Q: The target is [ribosomal protein bS18]-alanine N-acetyltransferase from Desulfobulbus sp.

Target sequence: MIIREIRKQDLPAVAAIEERQTRDGWTRGMLASELAAAGCVRLLAEEAGEVSGYIFCRYVAGEAEVLRLCVAESYRRQGIGDRLMSAALQRLALRGSLTFFLEVRRSNIAARRLYDAHGFVDVGLRRHYYRGPREDGVIMRKR

Starting minibinder: MSIREFVKELIRQYFPSLSEKEVEELADKVIKEVAKEEGKPEKSLEYEYLWPVVRELYKEYLKQ

Co-folded model of the target and the binder:
């Protein structure tokens, strides 16, 4: 497994994975916008030349947000999410981030366990933050 | 960093083409709206409640 920065050429593969998500999938336009943005950490995982997962983060003034962490369905439960998270947090810390936060569906137990394992704790709720279906978002923070 | 300076920096990052005047105006609007929704003084707002508002404005902008 290789973890590296996402390149513009990766957009089709990332978009294909996003399109298969049943919930909260980013559009191709959103992906292109994030690939063009400044102040970001964007990593993907490759298995034998195939994209297996990715993570998008932004940082501002010592704060960082994990925007998206996705592992392709056929590659789940192989520790790819944990390795992407560890690599992103390391990169963000090297760039001066002191506090990290994210939002996650209240019902997404697997993702919440992964974030908890990386030192994130629940700090709040955003009621009805998610759509399709409507659901509260849990705010998690790591210091 | 103050709440206002943090929101302005977020807006610059998400909307790099805005003028400083436009950044200032949008930041003031975002802070006022979040303070109203949370029922809190503007100075007591927390970054994690402000960031998503700016991000959602950007997502709406991309749909247009």
């Amino acid at each position: 497994m290789i973890i590296r920065e996402i390149r513009k050429q990766d957009l089709p593969a990332v978009a294909a994975i996003e399109e298969r998500q049943t919930r909260d999938g980013w559009t191709r336009g959103m992906l292109a916008s994030e690939l063009a943005a400044a102040g970001c950490v964007r990593l993907l995982a490759e298995e034998a030349g195939e994209v297996s997962g990715y993570i998008f983060c932004r940082y501002v003034a010592g704060e960082a947000e994990v925007l998206r962490l996705c592992v392709a369905e056929s590659y789940r439960r192989q520790g790819i999410g944990d390795r992407l998270m560890s690599a992103a947090l390391q990169r963000l810390a090297l760039r001066g981030s002191l506090t990290f936060f994210l939002e996650v569906r209240r019902s997404n137990i697997a993702a919440r366990r992964l974030y908890d394992a990386h030192g994130f704790v629940d700090v709040g709720l955003r009621r009805h933050y998610y759509r399709g279906p409507r659901e509260d978002g849990v705010i998690m923070r790591k210091r | 960093m103050s709440i206002r300076e943090f929101v302005k920096e977020l807006i610059r990052q998400y909307f790099p083409s805005l003028s400083e005047k436009e950044v200032e105006e949008l930041a003031d609007k975002v802070i006022k709206e979040v303070a109203k929704e949370e029922g809190k003084p503007e100075k007591s707002l927390e970054y994690e409640y402000l960031w998503p508002v700016v991000r959602e404005l950007y997502k709406e902008y991309l749909k247009q």

None of these binders has been made or tested; structures and outcomes alike are computed predictions.

Binder W51 rests against target R58, Y59, V60, E63, A64 and F101 and hydrogen-bonds to E65. Which way does W51M shift affinity?

A: Downward; predicted affinity drops. The mutant has no reliable modelled placement, but methionine probably cannot cover the surface that tryptophan's broad ring does.

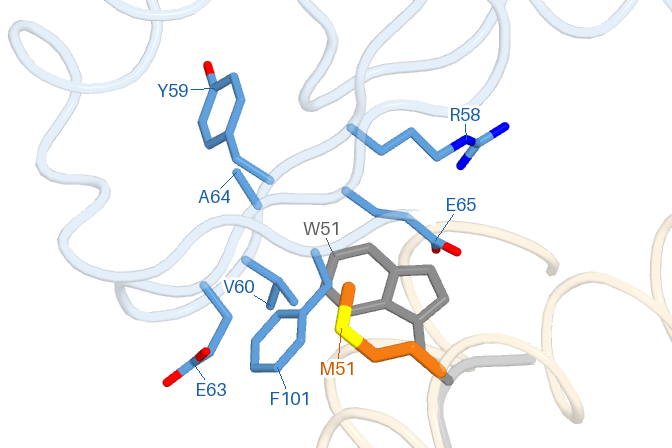
W51M is shown with target R58, V60, E65 and F101, the old side chain gray, the new one orange and target residues blue. Here and below, any dashes link polar atoms that lie close in one sampled model; the text goes by what most predictions agree on, which may be fewer bonds.

Q: Binder V53, in helix 3, only grazes target R126. Where does V53I stand relative to the running best?

A: Behind it, by prediction. Its binding position is uncertain, and so marginal a contact does not explain the loss.

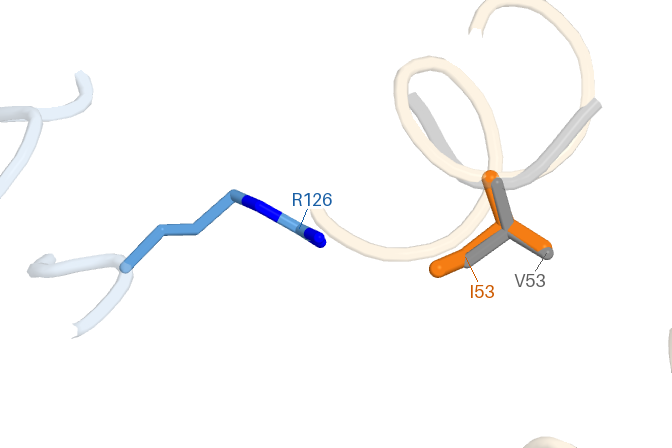
V53I is shown with target R126.

Q: Does W51R, replacing the ring between target V60 and F101, weaken or strengthen binding?

A: It weakens predicted binding, and no dependable arrangement emerges. Arginine could in principle pair with target E65, but apparently cannot substitute for the ring.

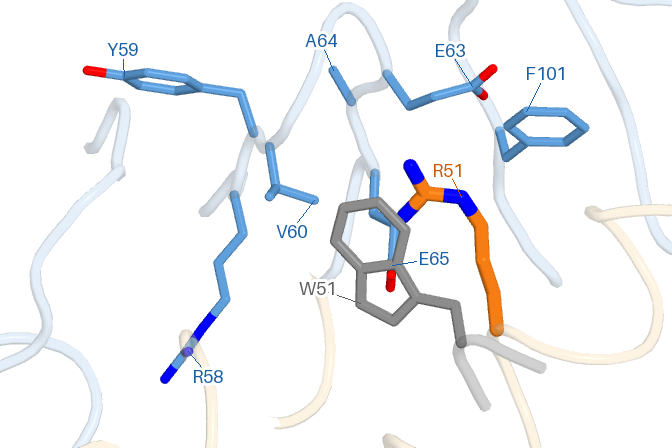
W51R is shown with target V60, E63, E65 and F101.

Q: Binder Y58, in helix 3, hydrogen-bonds to target S33. Might Y58R bind more poorly?

A: Yes, much poorer binding is expected. Its contacts cannot be assigned confidently, though a positive charge near target R58 may be unfavorable.

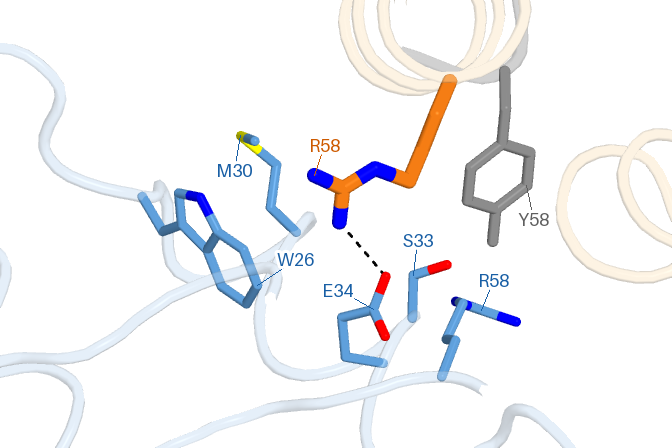
Y58R is shown with target S33, E34 and R58.

Q: Binder E56, in the same helix, hydrogen-bonds to target Y129. Would E56Y help or hurt?

A: It is predicted to hurt. The docking is unclear, so losing that bond is only a possible cause.

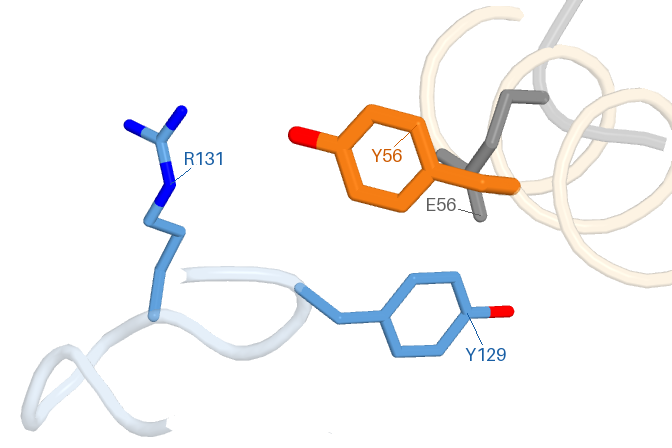
E56Y is shown with target Y129 and R131.

Q: Binder E48, early in helix 3, touches target F101 and I139 and forms a salt bridge with R141. Is E48Y a better binder than the running best?

A: Yes, it is predicted to be far better, and becomes the running best. Tyrosine lies against target F101, V123 and I139. This hydrophobic patch probably suits a ring better than a carboxylate, outweighing the lost salt bridge and binder L10's lost contact with target V60.

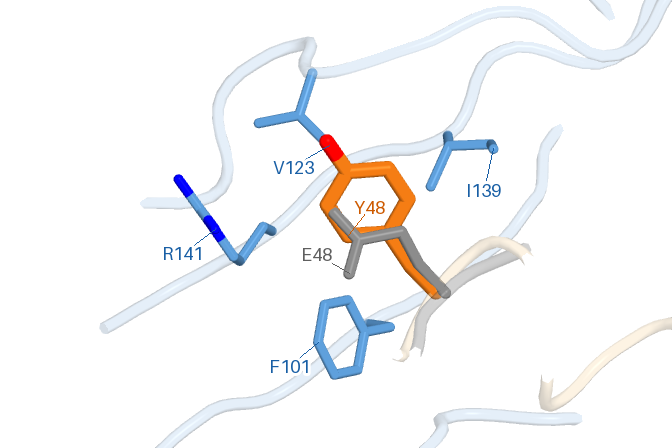
E48Y is shown with target F101, V123, I139 and R141.

Q: With Y48 carried forward, which way does Y58L, removing the binder's hydroxyl partner for target S33, move affinity?

A: Sharply downward, in the prediction. Leucine makes no lasting target contact, and binder W51 and E56 lose their hydrogen bonds to target E65 and Y129. Tyrosine may help seat the whole helix.

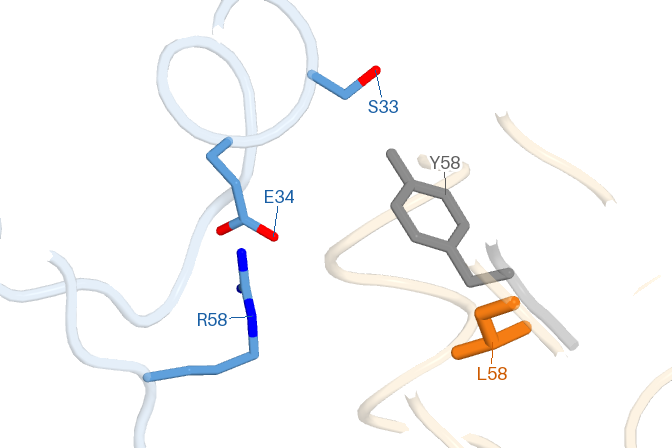
Y58L is shown with target S33, E34 and R58.

Q: Binder P52, in helix 3, sits against target E103, R126 and Y129. Where does P52D stand?

A: Far behind the running best in predicted binding. Aspartate forms a salt bridge with target R126 but lies close to E103, where repulsion probably outweighs the gain.

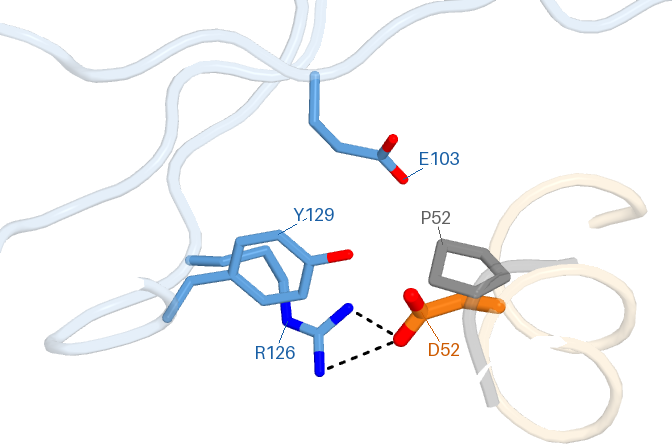
P52D is shown with target E103, R126 and Y129.

Q: Binder K59, further along helix 3, leans on target M30. Does K59Y weaken or strengthen binding?

A: It strengthens modelled binding and is carried forward. Tyrosine keeps the contact with target M30 and adds a hydrogen bond to E34, so both ring and hydroxyl plausibly contribute.

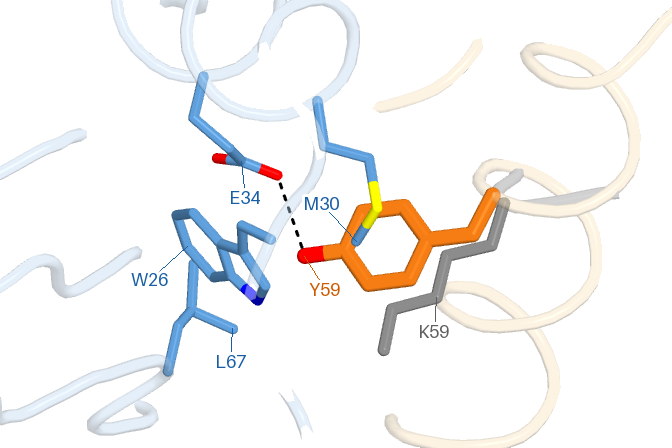
K59Y is shown with target W26, M30, E34 and L67.

Q: Binder E46, in a loop, just brushes target R141. Might E46D bind more poorly?

A: No; similar binding is expected, and E46 stays. The shorter aspartate has no persistent target contact, but it preserves the charge, which may be enough.

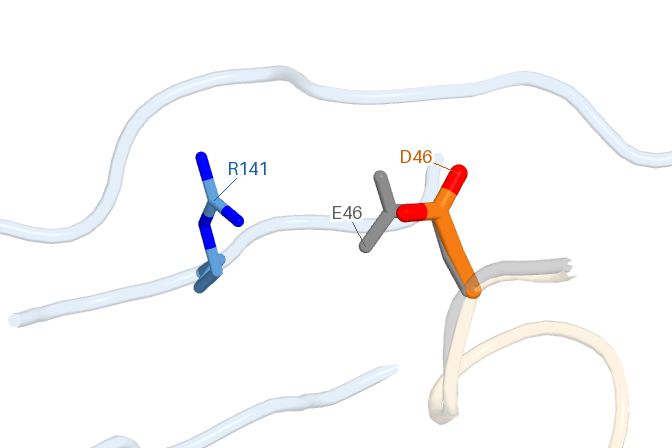
E46D is shown with target R141.

Q: In the running best, binder P52 touches target E103. Would P52F help or hurt?

A: Neither, really, by prediction, so proline stays. Phenylalanine reaches target E65, F101, E103, R126 and I139, while binder Y58 loses its bond to target S33. Wider contact here may be offset by shifts elsewhere.

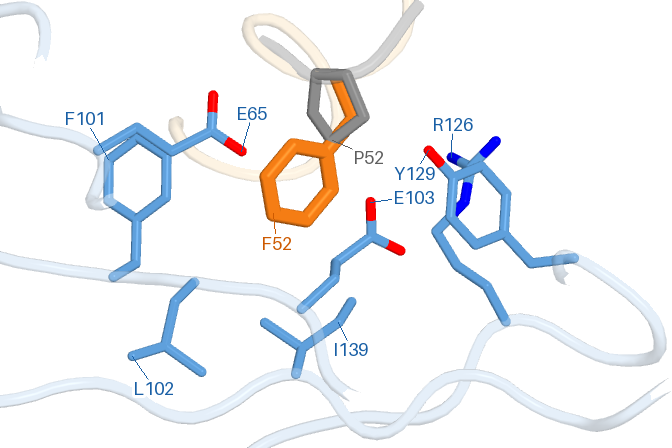
P52F is shown with target E65, F101, E103, R126 and I139.

Q: Binder Q13, in helix 1, touches target V60 and hydrogen-bonds to target R58 and the backbone of target Y59. Does Q13E beat the running best?

A: No, they are predicted to be on par, and it is not kept. Glutamate still touches V60 but loses both bonds. New hydrogen bonds from binder Y47 to target E63 and T99 may compensate.

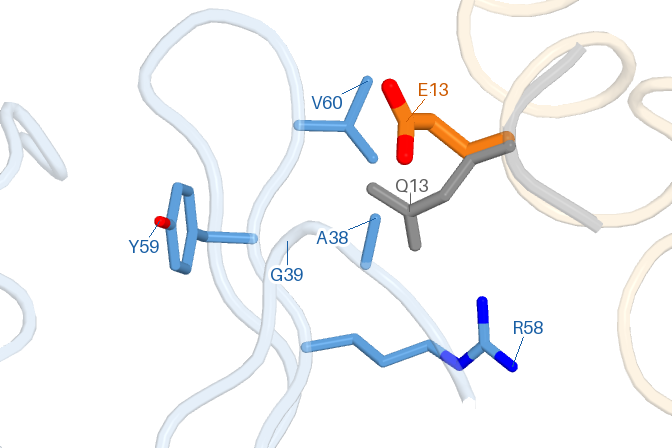
Q13E is shown with target R58, Y59 and V60.

Q: Binder Y58 both rests on and hydrogen-bonds to target S33. Which way does Y58D shift affinity?

A: Downward; computed affinity falls steeply. Aspartate still bonds to S33, but puts a negative charge near target E34. That repulsion and the missing ring are likely causes.

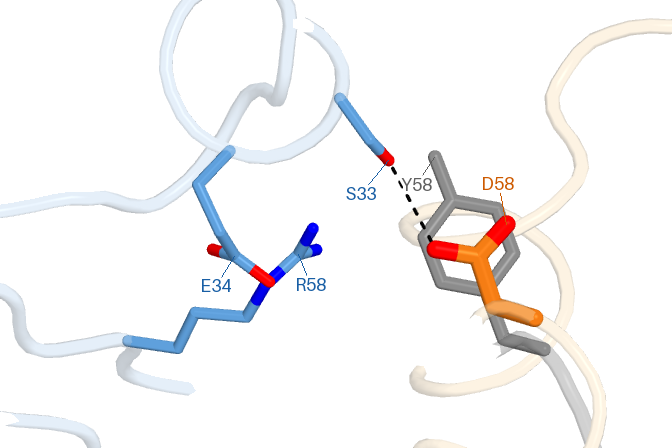
Y58D is shown with target S33, E34 and R58.

Q: Where does Y58V, another replacement of that partner for target S33, stand?

A: Far behind the running best, as modelled. Valine finds no stable target contact, and binder W51 loses its bond to target E65. As with leucine, the side chain seems too short.

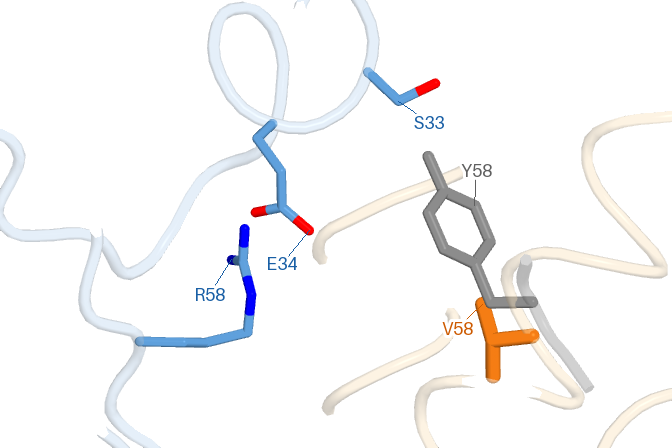
Y58V is shown with target S33, E34 and R58.

Q: Binder Y49, in helix 3, lies against target R126 and I139. Does Y49L weaken or strengthen binding?

A: Neither; predicted binding holds steady, and Y49 stays. Leucine only skims those residues, suggesting that this packing contributes little. Binder Y58 also loses its bond to target S33, so its ring may matter more than that bond.

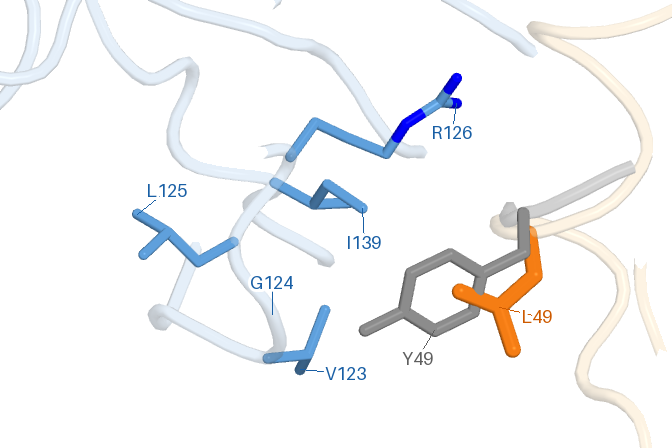
Y49L is shown with target R126 and I139.

Q: Binder Y14, in helix 1, presses against target R58. Might Y14L bind more poorly?

A: Yes, far poorer binding is expected. Leucine still touches target R58, but binder Q13 and Y58 lose their hydrogen bonds to target R58 and S33. The ring may hold this region in register.

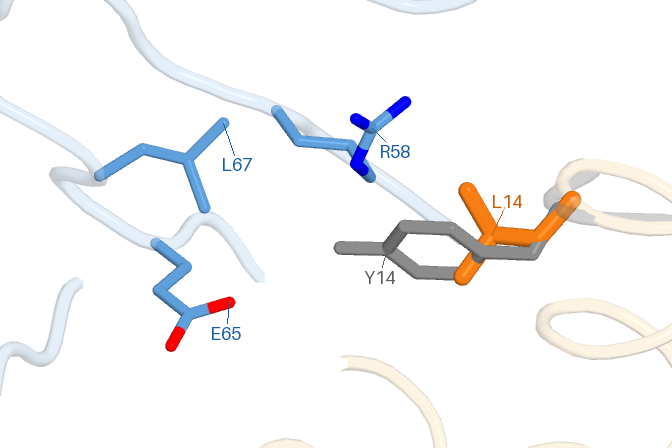
Y14L is shown with target R58, E65 and L67.

Q: Binder Y48 now covers target F101, V123, I139 and R141. Would Y48P help or hurt?

A: It hurts predicted binding. Proline retains only F101 and I139, probably being too small to span the patch.

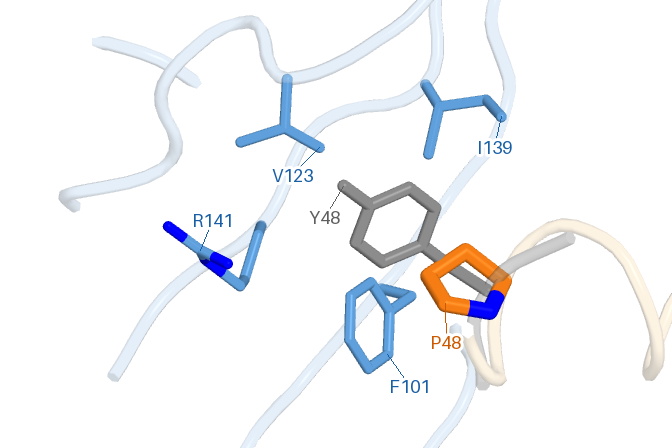
Y48P is shown with target F101, V123, I139 and R141.

Q: Q13N shortens the binder side chain that meets target R58, Y59 and V60. Is this mutant better than the running best?

A: Yes, it is the better predicted binder and is kept. Asparagine retains the target R58 bond and V60 contact, and bonds to the target backbone at A38 instead of Y59. The shorter amide may fit this spot more comfortably.

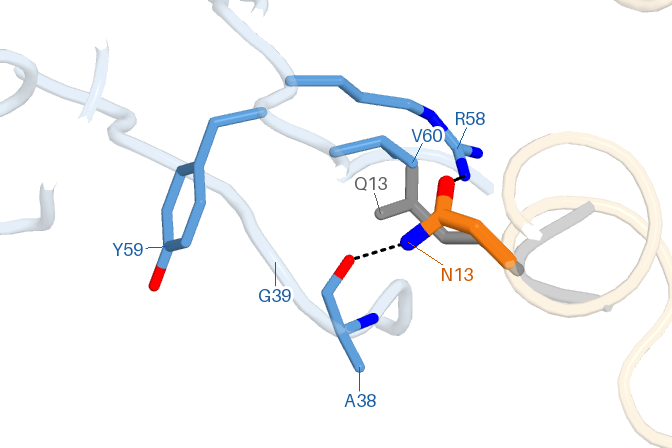
Q13N is shown with target A38, R58, Y59 and V60.

Q: Which way does E46S, at the binder loop position that grazes target R141, shift affinity?

A: Strongly downward, by prediction. Serine makes no sustained target contact, binder Y47 loses target E63, and binder Y48 loses target F101 and R141. Since aspartate is tolerated, a negative charge may help position the start of helix 3, though the direct contact alone does not explain so large a drop.

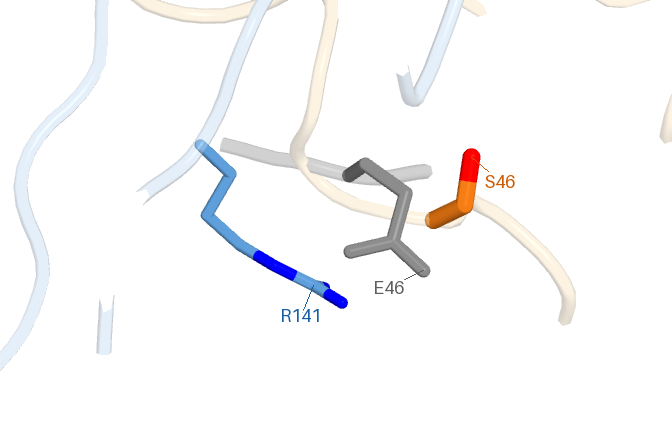
E46S is shown with target R141.

Q: Which design is best overall?

A: The one carrying E48Y, K59Y and Q13N. It is predicted to bind far better than the start, with a confidently modelled interface.

Its sequence: MSIREFVKELIRNYFPSLSEKEVEELADKVIKEVAKEEGKPEKSLEYYYLWPVVRELYYEYLKQ

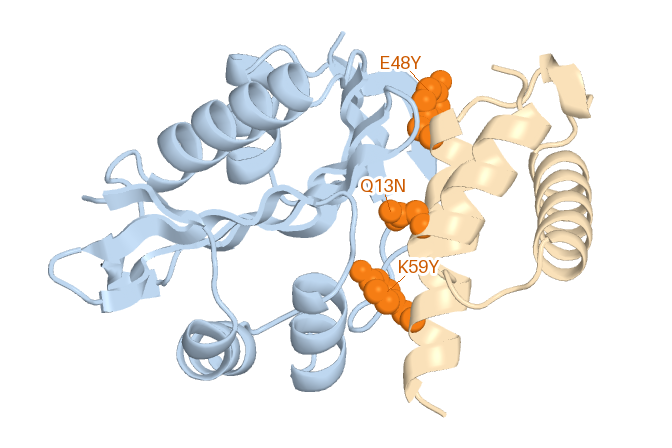
The final complex is shown with the target pale blue, the binder pale orange and the side chains that differ from the start as orange spheres.

Q: What does this target want from a binder?

A: The predictions favor large aromatic side chains along helix 3. Binder Y48 covers the hydrophobic patch of target F101, V123 and I139, and binder W51 spans the target strands around V60 and E65. Binder Y58 meets target S33, and binder Y59 engages target M30 and E34. Among the polar contacts, binder E56 bonds to target Y129, while binder R55 pairs with target E65 and E103, although no mutant tests its importance.

In helix 1, they favor the short amide N13 and the ring of Y14, both against target R58, and in the loop an acidic residue at binder position 46. There is some latitude at binder positions 49 and 52, which accept leucine and phenylalanine respectively, without gain.

They disfavor replacing the rings at binder positions 14, 48, 51 and 58, above all Y58 and Y14, and placing acidic side chains beside target E103 or E34. V53I, E56Y and E46S also lower predicted binding.